The target is an HK97 gp10 family phage protein from Eubacteriales.

Target sequence: MAKMSVQGLDEYALRLSNLSKNTGQIVRQAVYEGAGVVADSIKSGLRQIPVDNGRGTEDRKLHGITNRQKADLIDAFGLAPIENRDDYIQTKAGFSGYGKTKSKKYPNGLPNALLMRSVESGTSFRQKTPVVRKAVNRSRKAAVQAMGDKIDELCKEDMK

Starting binder sequence: MKEVDLDEPSKEGGVSFNFDVAIKADIEEVDDKIKITFKIKLKDYDSNGKVSEITTDIIVYIN

The predicted pose of the binder on its target:
Amino acid sequence: MAKMSVQGLDEYALRLSNLSKNTGQIVRQAVYEGAGVVADSIKSGLRQIPVDNGRGTEDRKLHGITNRQKADLIDAFGLAPIENRDDYIQTKAGFSGYGKTKSKKYPNGLPNALLMRSVESGTSFRQKTPVVRKAVNRSRKAAVQAMGDKIDELCKEDMK
Amino acid sequence: MKEVDLDEPSKEGGVSFNFDVAIKADIEEVDDKIKITFKIKLKDYDSNGKVSEITTDIIVYIN
């Protein structure tokens, strides 16, 4: 087997391996960039949730959440670690853990994700405030643009 | 942005994600160039738990 032919195949295989590895790193950075844009929009929206420290009933629905609950949601919000799933590299935004306010029904505190769902969707005792949906809608184009710009930037640097 | 542990669900209500970002890259040779297709998915959940998904492609050619 000619030495030049063997080296050519090894160089081609190495190029494909490096290309795949570099593409994976580009995707990870782009995911963070796009998720960051949307997450910043959501966090800004959380600050705009109305404060209602009263009692909610079907006849007197709450228009928002308590000051403590709002602080708890803001503290709980963030991005999950990036993971690989079905050939996708992905992350999620969401609300971790429990709020600080305890009750008989929730002796460990109300789960922050459950509270946020009740704000977003509304309940029989809380008027809906679709903060996350509106924030995602407002930031969607900017997030896609940011991901595209990061991909283009890194492809110029890493894919020679 | 703050990294959080979303795998620690509440005993009473579970954990609900409101927004996901995912990217897949497909590499193929087209003519004498390498074509990389970055498929972007953005998912959000409406007030009823219904998933709304948007996909877009970004295509890059390299020599």
């Amino acid at each position: 087997m000619a030495k030049m032919s063997v080296q050519g195949l090894d160089e081609y295989a190495l190029r494909l391996s490096n290309l795949s590895k570099n593409t994976g790193q580009i995707v990870r950075q782009a995911v963070y960039e796009g998720a960051g844009v949307v997450a910043d929009s959501i966090k800004s929206g959380l600050r705009q949730i109305p404060v209602d420290n009263g009692r909610g009933t079907e006849d007197r629905k709450l228009h928002g959440i308590t000051n403590r609950q709002k602080a708890d949601l803001i503290d709980a919000f963030g991005l999950a670690p990036i993971e690989n799933r079905d050939d996708y590299i992905q992350t999620k935004a969401g609300f971790s853990g429990y709020g600080k306010t305890k009750s008989k029904k929730y002796p460990n505190g109300l789960p922050n994700a459950l509270l946020m769902r009740s704000v977003e969707s509304g309940t029989s005792f809380r008027q809906k405030t679709p903060v996350v949906r509106k924030a995602v809608n407002r930031s969607r184009k900017a997030a896609v643009q940011a991901m595209g710009d990061k991909i283009d930037e890194l492809c110029k640097e890493d894919m020679k | 942005m703050k990294e959080v542990d979303l795998d620690e669900p509440s005993k009473e209500g579970g954990v609900s994600f409101n927004f996901d970002v995912a990217i897949k890259a497909d590499i193929e040779e087209v003519d004498d160039k390498i074509k990389i297709t970055f498929k972007i998915k953005l998912k959000d959940y409406d007030s009823n738990g219904k998933v709304s998904e948007i996909t877009t492609d970004i295509i890059v050619y390299i020599n």

Every structure and binding outcome described here comes from computation, not from experiment.

The first candidate, Ala22Ser, scores about level with the starting design, which remains the current lead. Position 22 lies in the binder's first strand, and serine rests against the target's Tyr88 and Gln90 just as alanine does. The added hydroxyl seems to fit without contributing much.

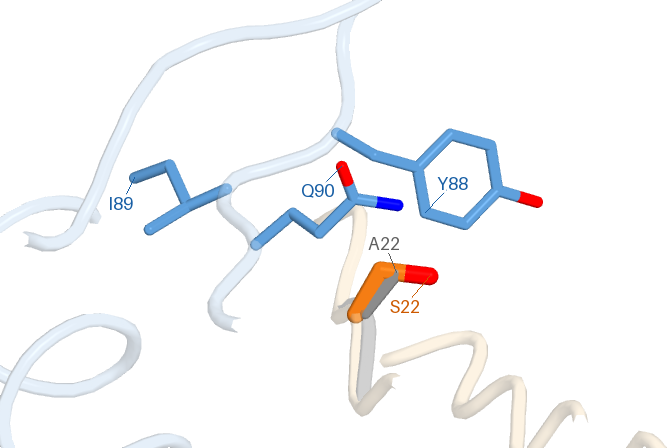
Ala22Ser beside target Tyr88, Ile89 and Gln90, with the old side chain in gray, the new one in orange and target residues in blue. In every panel, a dashed line is a polar contact in that particular model; the text counts only contacts that most of the models share.

Asn18Thr, in the same strand, is expected to help and becomes the current lead. The asparagine only grazes the target's Ala93, Phe95 and Val132. Threonine settles against Phe95 and Val132 and hydrogen bonds to the Ala93 backbone, while binder Ser16 gains a backbone bond with Phe95. Threonine's branched side chain favors strands, which may help this stretch pair with the target's own strand.

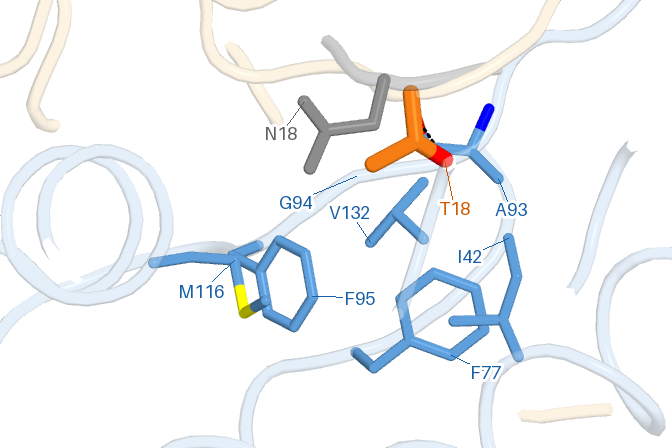
Asn18Thr with target residues including Ala93, Phe95 and Val132.

Next door, Phe17Ile makes little difference to the score and is set aside. Either side chain lies against the target's Lys92, so an aromatic ring appears unnecessary here.

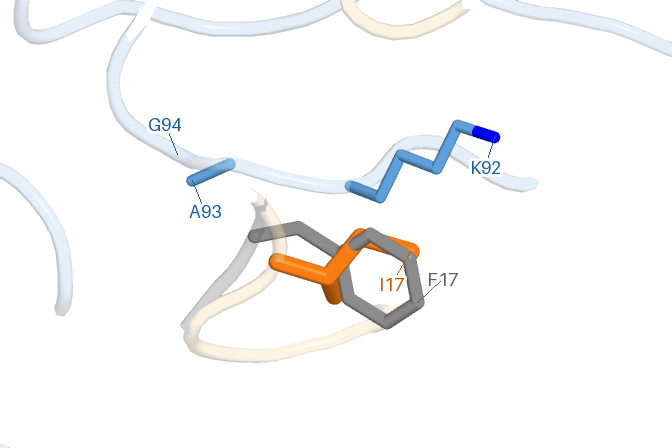
Phe17Ile with target Lys92, Ala93 and Gly94.

A candidate combining Ile34Met, Leu42Lys, Asp44Thr and Ile58Val scores far below the current lead. The binder moves, and all these positions in its second and third strands lose steady contact. Asp44's salt bridges to target Arg133 and Arg140 disappear, as do Ile34's contact with target Leu19 and Ile58's with Gly148. Removing a negative charge and adding a positive one near arginines is a plausible cause, though the substitutions cannot be judged separately.

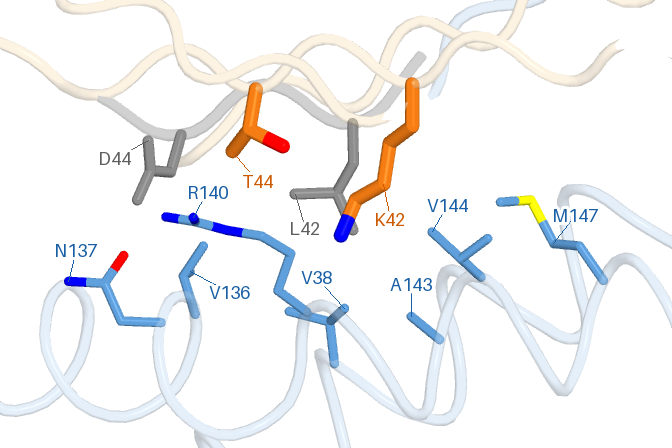
Leu42Lys and Asp44Thr with target residues including Val38, Val136 and Arg140.

Together, Ile23Val, Phe38Ile and Asp46Glu are expected to hurt badly, and no reliable binding arrangement emerges. In the current lead, Ile23 meets the target's Val27, Ala30, Val31 and Met147, while Phe38 meets Thr23, Val27, Ile151 and Cys155. Shrinking both may leave this hydrophobic helical surface underfilled. Asp46, by comparison, only skims target Arg133.

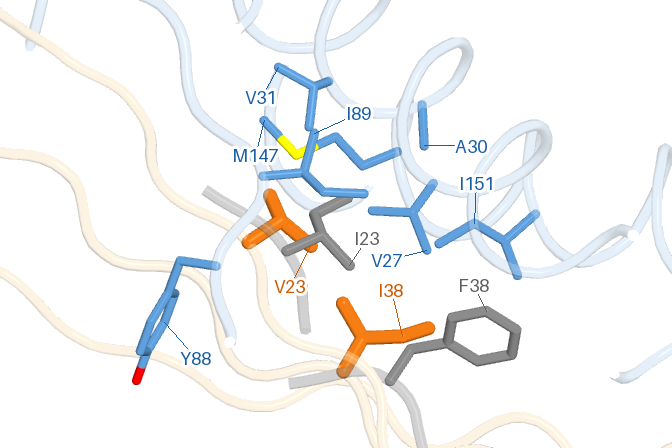
Ile23Val and Phe38Ile with target residues including Val27, Val31, Met147 and Ile151.

Lys24Tyr scores below the current lead. The lysine, in the first strand, lies along target Asp87 and Tyr88, where its positive charge may complement the aspartate. Tyrosine touches Gln90 instead, and the binder repositions, losing the backbone bond from its Ser16 to target Phe95.

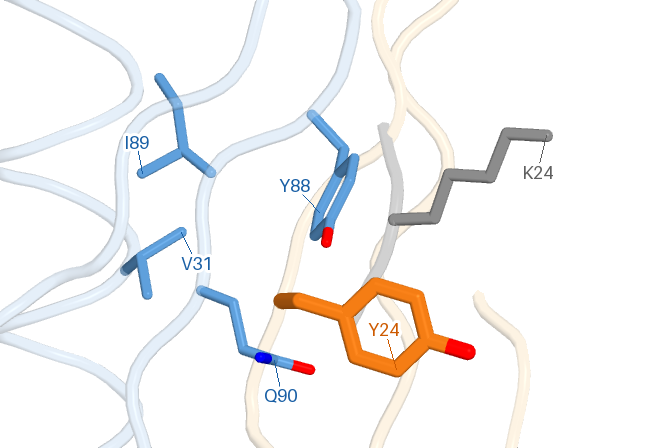
Lys24Tyr near target Tyr88, Ile89 and Gln90, with the old binder laid onto the new pose.

With Ile23Pro, the score falls far below the current lead. Isoleucine both fills a hydrophobic patch and pairs its backbone with target Ile89. Proline does neither, ending up against target Asp87 and Tyr88 in a displaced binder. It has no backbone NH to donate and suits strands poorly, which probably compounds the lost packing.

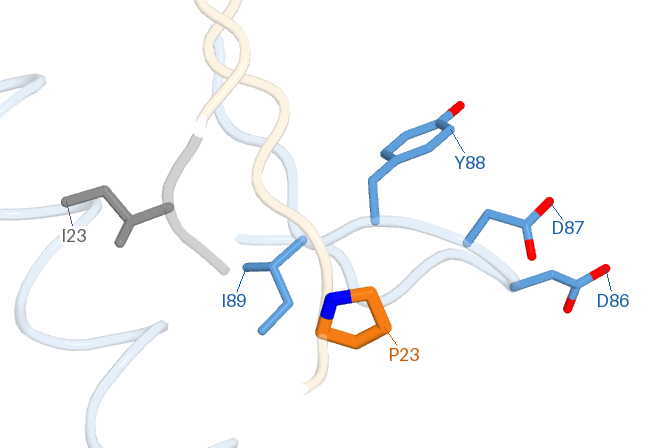
Ile23Pro near target Asp87, Tyr88 and Ile89, with the old binder laid onto the new pose.

Phe19Asn, Lys24Pro, Lys41Ser and Tyr45Arg are jointly expected to hurt a great deal. Binder Phe19 normally nestles among target Ala35, Val38, Ala39, Ile42 and Ala93. Asparagine gives up that packing, and its backbone pairs with Thr91 instead of Ala93, suggesting that the strand has slipped. Pro24 and Ser41 leave target Tyr88, and position 45 loses its hydrogen bond to Arg133. Any of these losses could contribute.

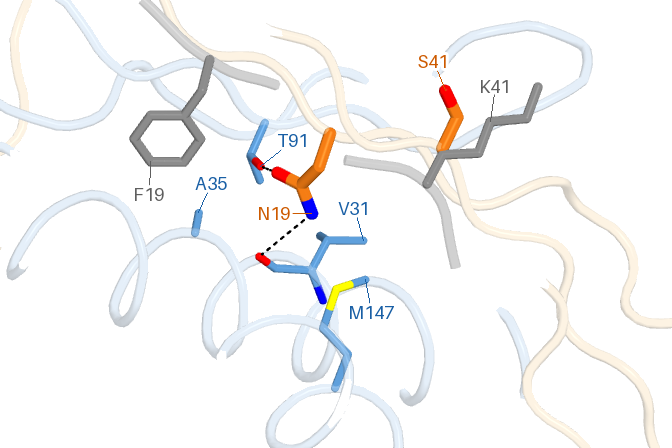
Phe19Asn and Lys41Ser with target Val31, Ala35, Thr91 and Met147, the old binder laid onto the new pose.

The candidate carrying Glu12Leu, Phe17Tyr and Phe38Met also scores far below the current lead. In the binder's long opening loop, Leu12 drops glutamate's contacts with target Tyr98 and Pro111, while Tyr17 no longer rests on Lys92. Met38 keeps target Val27 and Ile151 but misses Thr23 and Cys155, so a flexible chain seems to cover less ground than the ring.

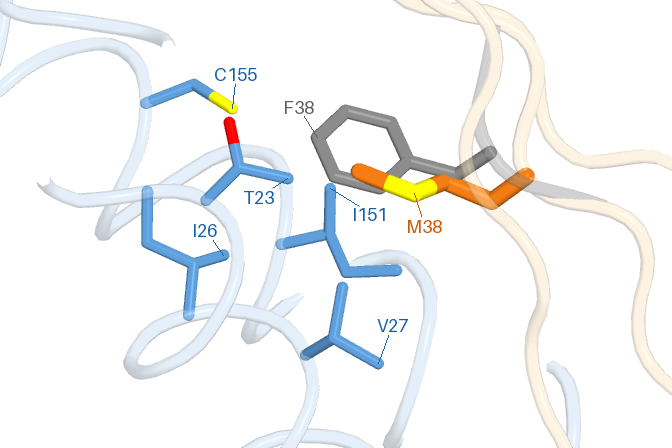
Phe38Met with target Thr23, Ile26, Val27, Ile151 and Cys155.

Val21Ile, Ala22Met and Ala25Gln enlarge side chains along the first strand and are expected to hurt severely. The contacts do not explain it: the old ones persist, Ile21 adds target Gly34, and Gln25 hydrogen bonds to target Thr23. Crowding is one possibility.

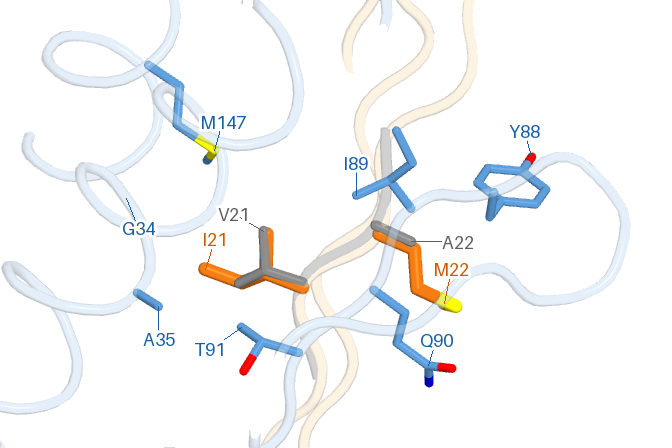
Val21Ile and Ala22Met with target residues including Gly34, Ala35, Tyr88 and Gln90.

Asp5Ser, Glu12Asp, Val21Ala and Ser52Asn leave the score roughly unchanged and are not kept. Ala21 gives up target Val31 and Met147 but retains Ala35 and its backbone bond with Thr91. Asp12 drifts from target Tyr98 and Pro111, and positions 5 and 52 remain peripheral. In this combination, at least, a smaller residue at 21 is tolerated.

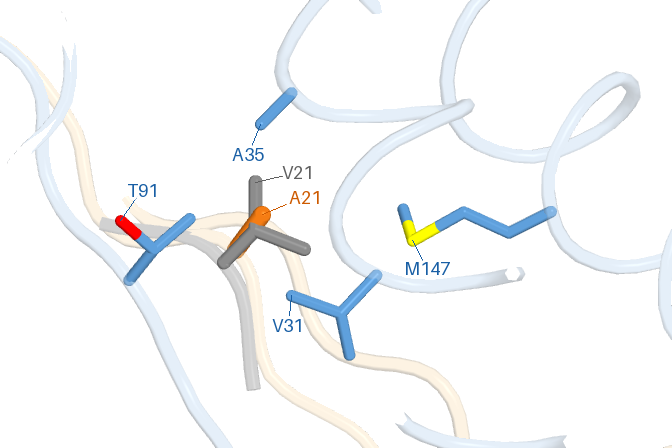
Val21Ala with target Val31, Ala35, Thr91 and Met147.

Glu8Asp, Gly14Phe, Phe17Ile and Phe38Val score far below the current lead, with no dependable placement on the target. Phe17Ile is neutral alone, and loop residues Glu8 and Gly14 have only glancing contacts. Suspicion therefore falls on trading Phe38's broad hydrophobic contact for a small valine, although replacing glycine could also strain the loop.

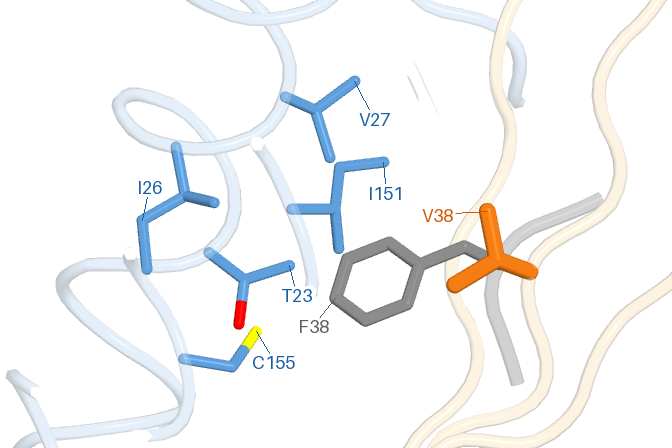
Phe38Val with target Thr23, Ile26, Val27, Ile151 and Cys155.

A large drop in score follows Val4Asn, Asp5Thr, Ile36Gly and Ile62Asp. Asn4 keeps the backbone bond with target Leu79 but loses valine's packing against Gly78, Leu79 and Ser96, while Thr5 stays marginal. Gly36 abandons target Met159, and Asp62 puts a charge against that greasy side chain. Lost hydrophobic contact may be the common thread, and glycine could also loosen the binder's second strand.

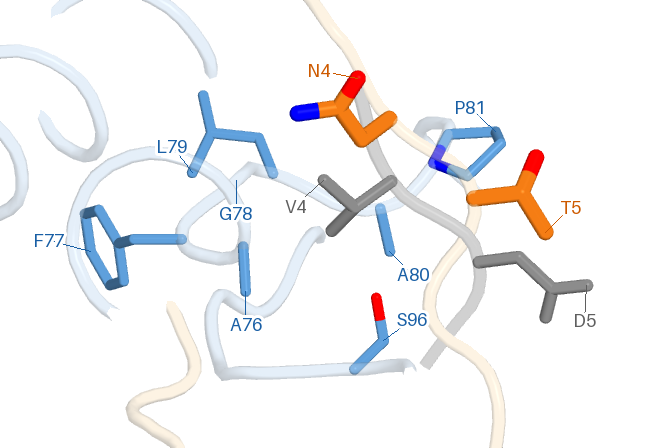
Val4Asn and Asp5Thr with target residues including Gly78, Leu79, Pro81 and Ser96.

Val15Ile, Phe17Ile, Leu42Phe and Ile54Thr score above the current lead and are all carried forward. Loop residue Ile15 forms a backbone bond with target Ala113 and reaches Met116, Arg117 and Glu120. Phe42 sits firmly against target Val38, Val136 and Arg140, which leucine merely brushes. Ile17 keeps target Lys92, and Thr54 eases away from Arg140. Fuller packing at 15 and 42 is a likely explanation, but neither is tested alone.

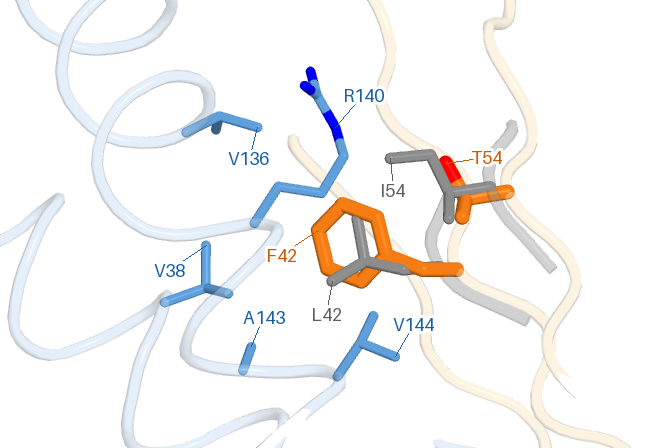
Leu42Phe and Ile54Thr with target residues including Val38, Val136 and Arg140.

Ile23Thr is expected to hurt. Threonine retains target Val27 but loses Ala30, Val31, Met147 and the backbone bond with Ile89. Since it is branched like isoleucine, strand preference alone seems insufficient here, and the site apparently needs nonpolar bulk.

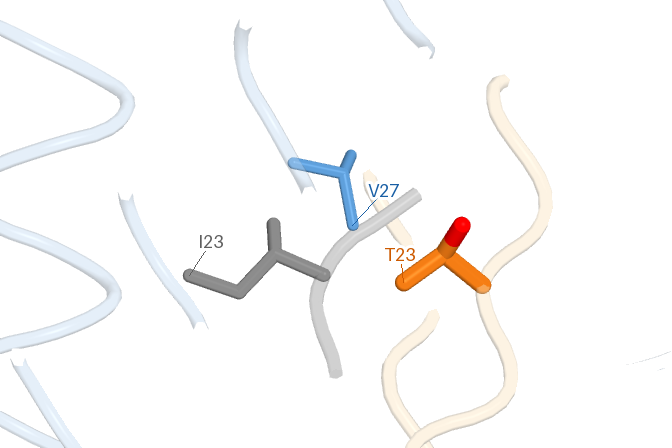
Ile23Thr beside target Val27, with the old binder laid onto the new pose.

Ala22Leu scores below the current lead too. The binder changes position, and leucine meets target Asp87 instead of Tyr88 and Gln90. With serine tolerated and methionine part of a low-scoring candidate, the likely lesson is that this spot has room only for small side chains.

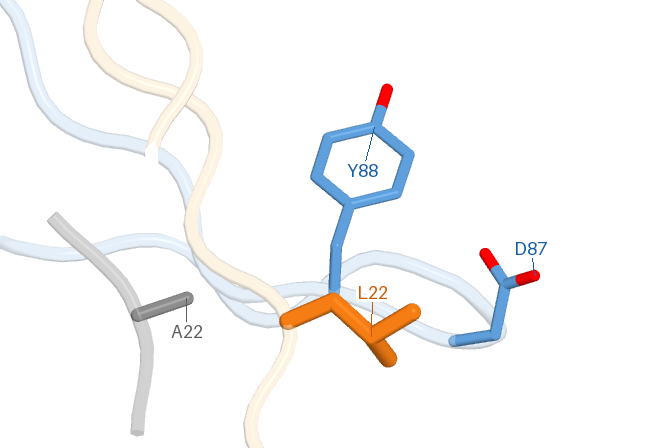
Ala22Leu near target Asp87 and Tyr88, with the old binder laid onto the new pose.

The combination of Lys2Pro, Ile23Val, Ile58Met and Ile62Leu is expected to hurt. Pro2 forfeits hydrogen bonds to the backbones of target Asp75 and Leu79. Val23 still pairs with target Ile89 but no longer reaches Ala30 or Met147. Met58 adds target Ile151 and Asp152, and Leu62 holds on to Met159, yet these apparently do not offset the losses.

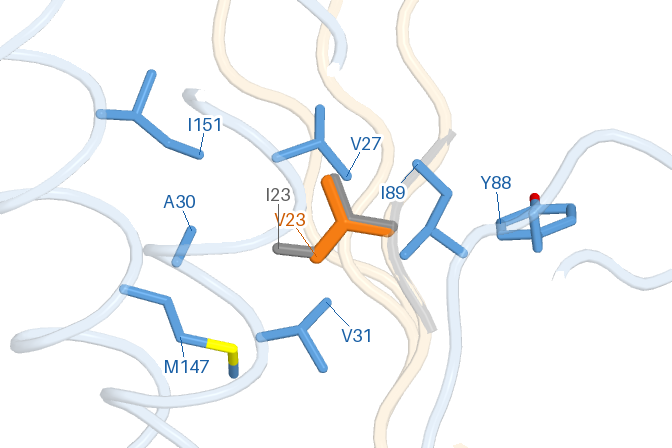
Ile23Val with target residues including Val27, Ala30, Val31, Ile89 and Met147.

Met1Gln, Ser16Leu and Asp20Ala score above the current lead and are adopted. At the binder's N-terminus, glutamine trades some of methionine's packing for hydrogen bonds to target Asp40 and Lys43. Leu16 keeps the backbone bond with target Phe95 and now lies against Phe95, Ala113, Met116 and Arg117, largely taking over from binder Ile15. Ala20 touches target Lys92, as aspartate does. The polar bonds and the new hydrophobic contact could both contribute.

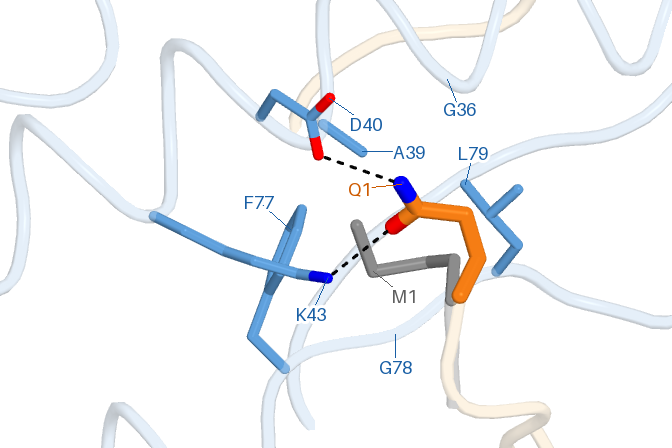
Met1Gln with target residues including Gly36, Asp40, Lys43 and Leu79.

This design is the overall best, scoring far above the start with a confidently predicted interface. It carries Met1Gln, Val15Ile, Ser16Leu, Phe17Ile, Asn18Thr, Asp20Ala, Leu42Phe and Ile54Thr.

Final binder sequence: QKEVDLDEPSKEGGILITFAVAIKADIEEVDDKIKITFKIKFKDYDSNGKVSETTTDIIVYIN

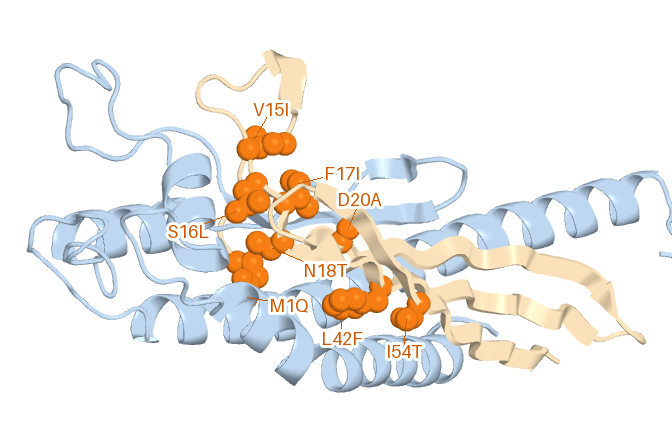
The whole final complex, with the target in pale blue, the binder in pale orange and side chains that differ from the start as orange spheres.

The predictions favor a binder whose first strand, from 16 to 23, pairs with the target's strand from Ile89 to Phe95 while laying hydrophobic side chains against the nearby helices. Single substitutions give the clearest guidance on the binder: threonine at 18, a small residue at 22, isoleucine at 23 and lysine over tyrosine at 24. Position 17 accepts either phenylalanine or isoleucine.

Combined substitutions suggest, less firmly, phenylalanine at binder positions 19, 38 and 42, leucine at 16, a modest nonpolar residue at 21, and aspartate at 44 facing target Arg140. The binder's N-terminus appears to benefit from hydrogen bonding at 1 and 2 and a hydrophobic side chain at 4. The predictions argue against proline where the backbone bonds to the target, bulk at 22, and smaller or polar replacements at 19, 23 and 38.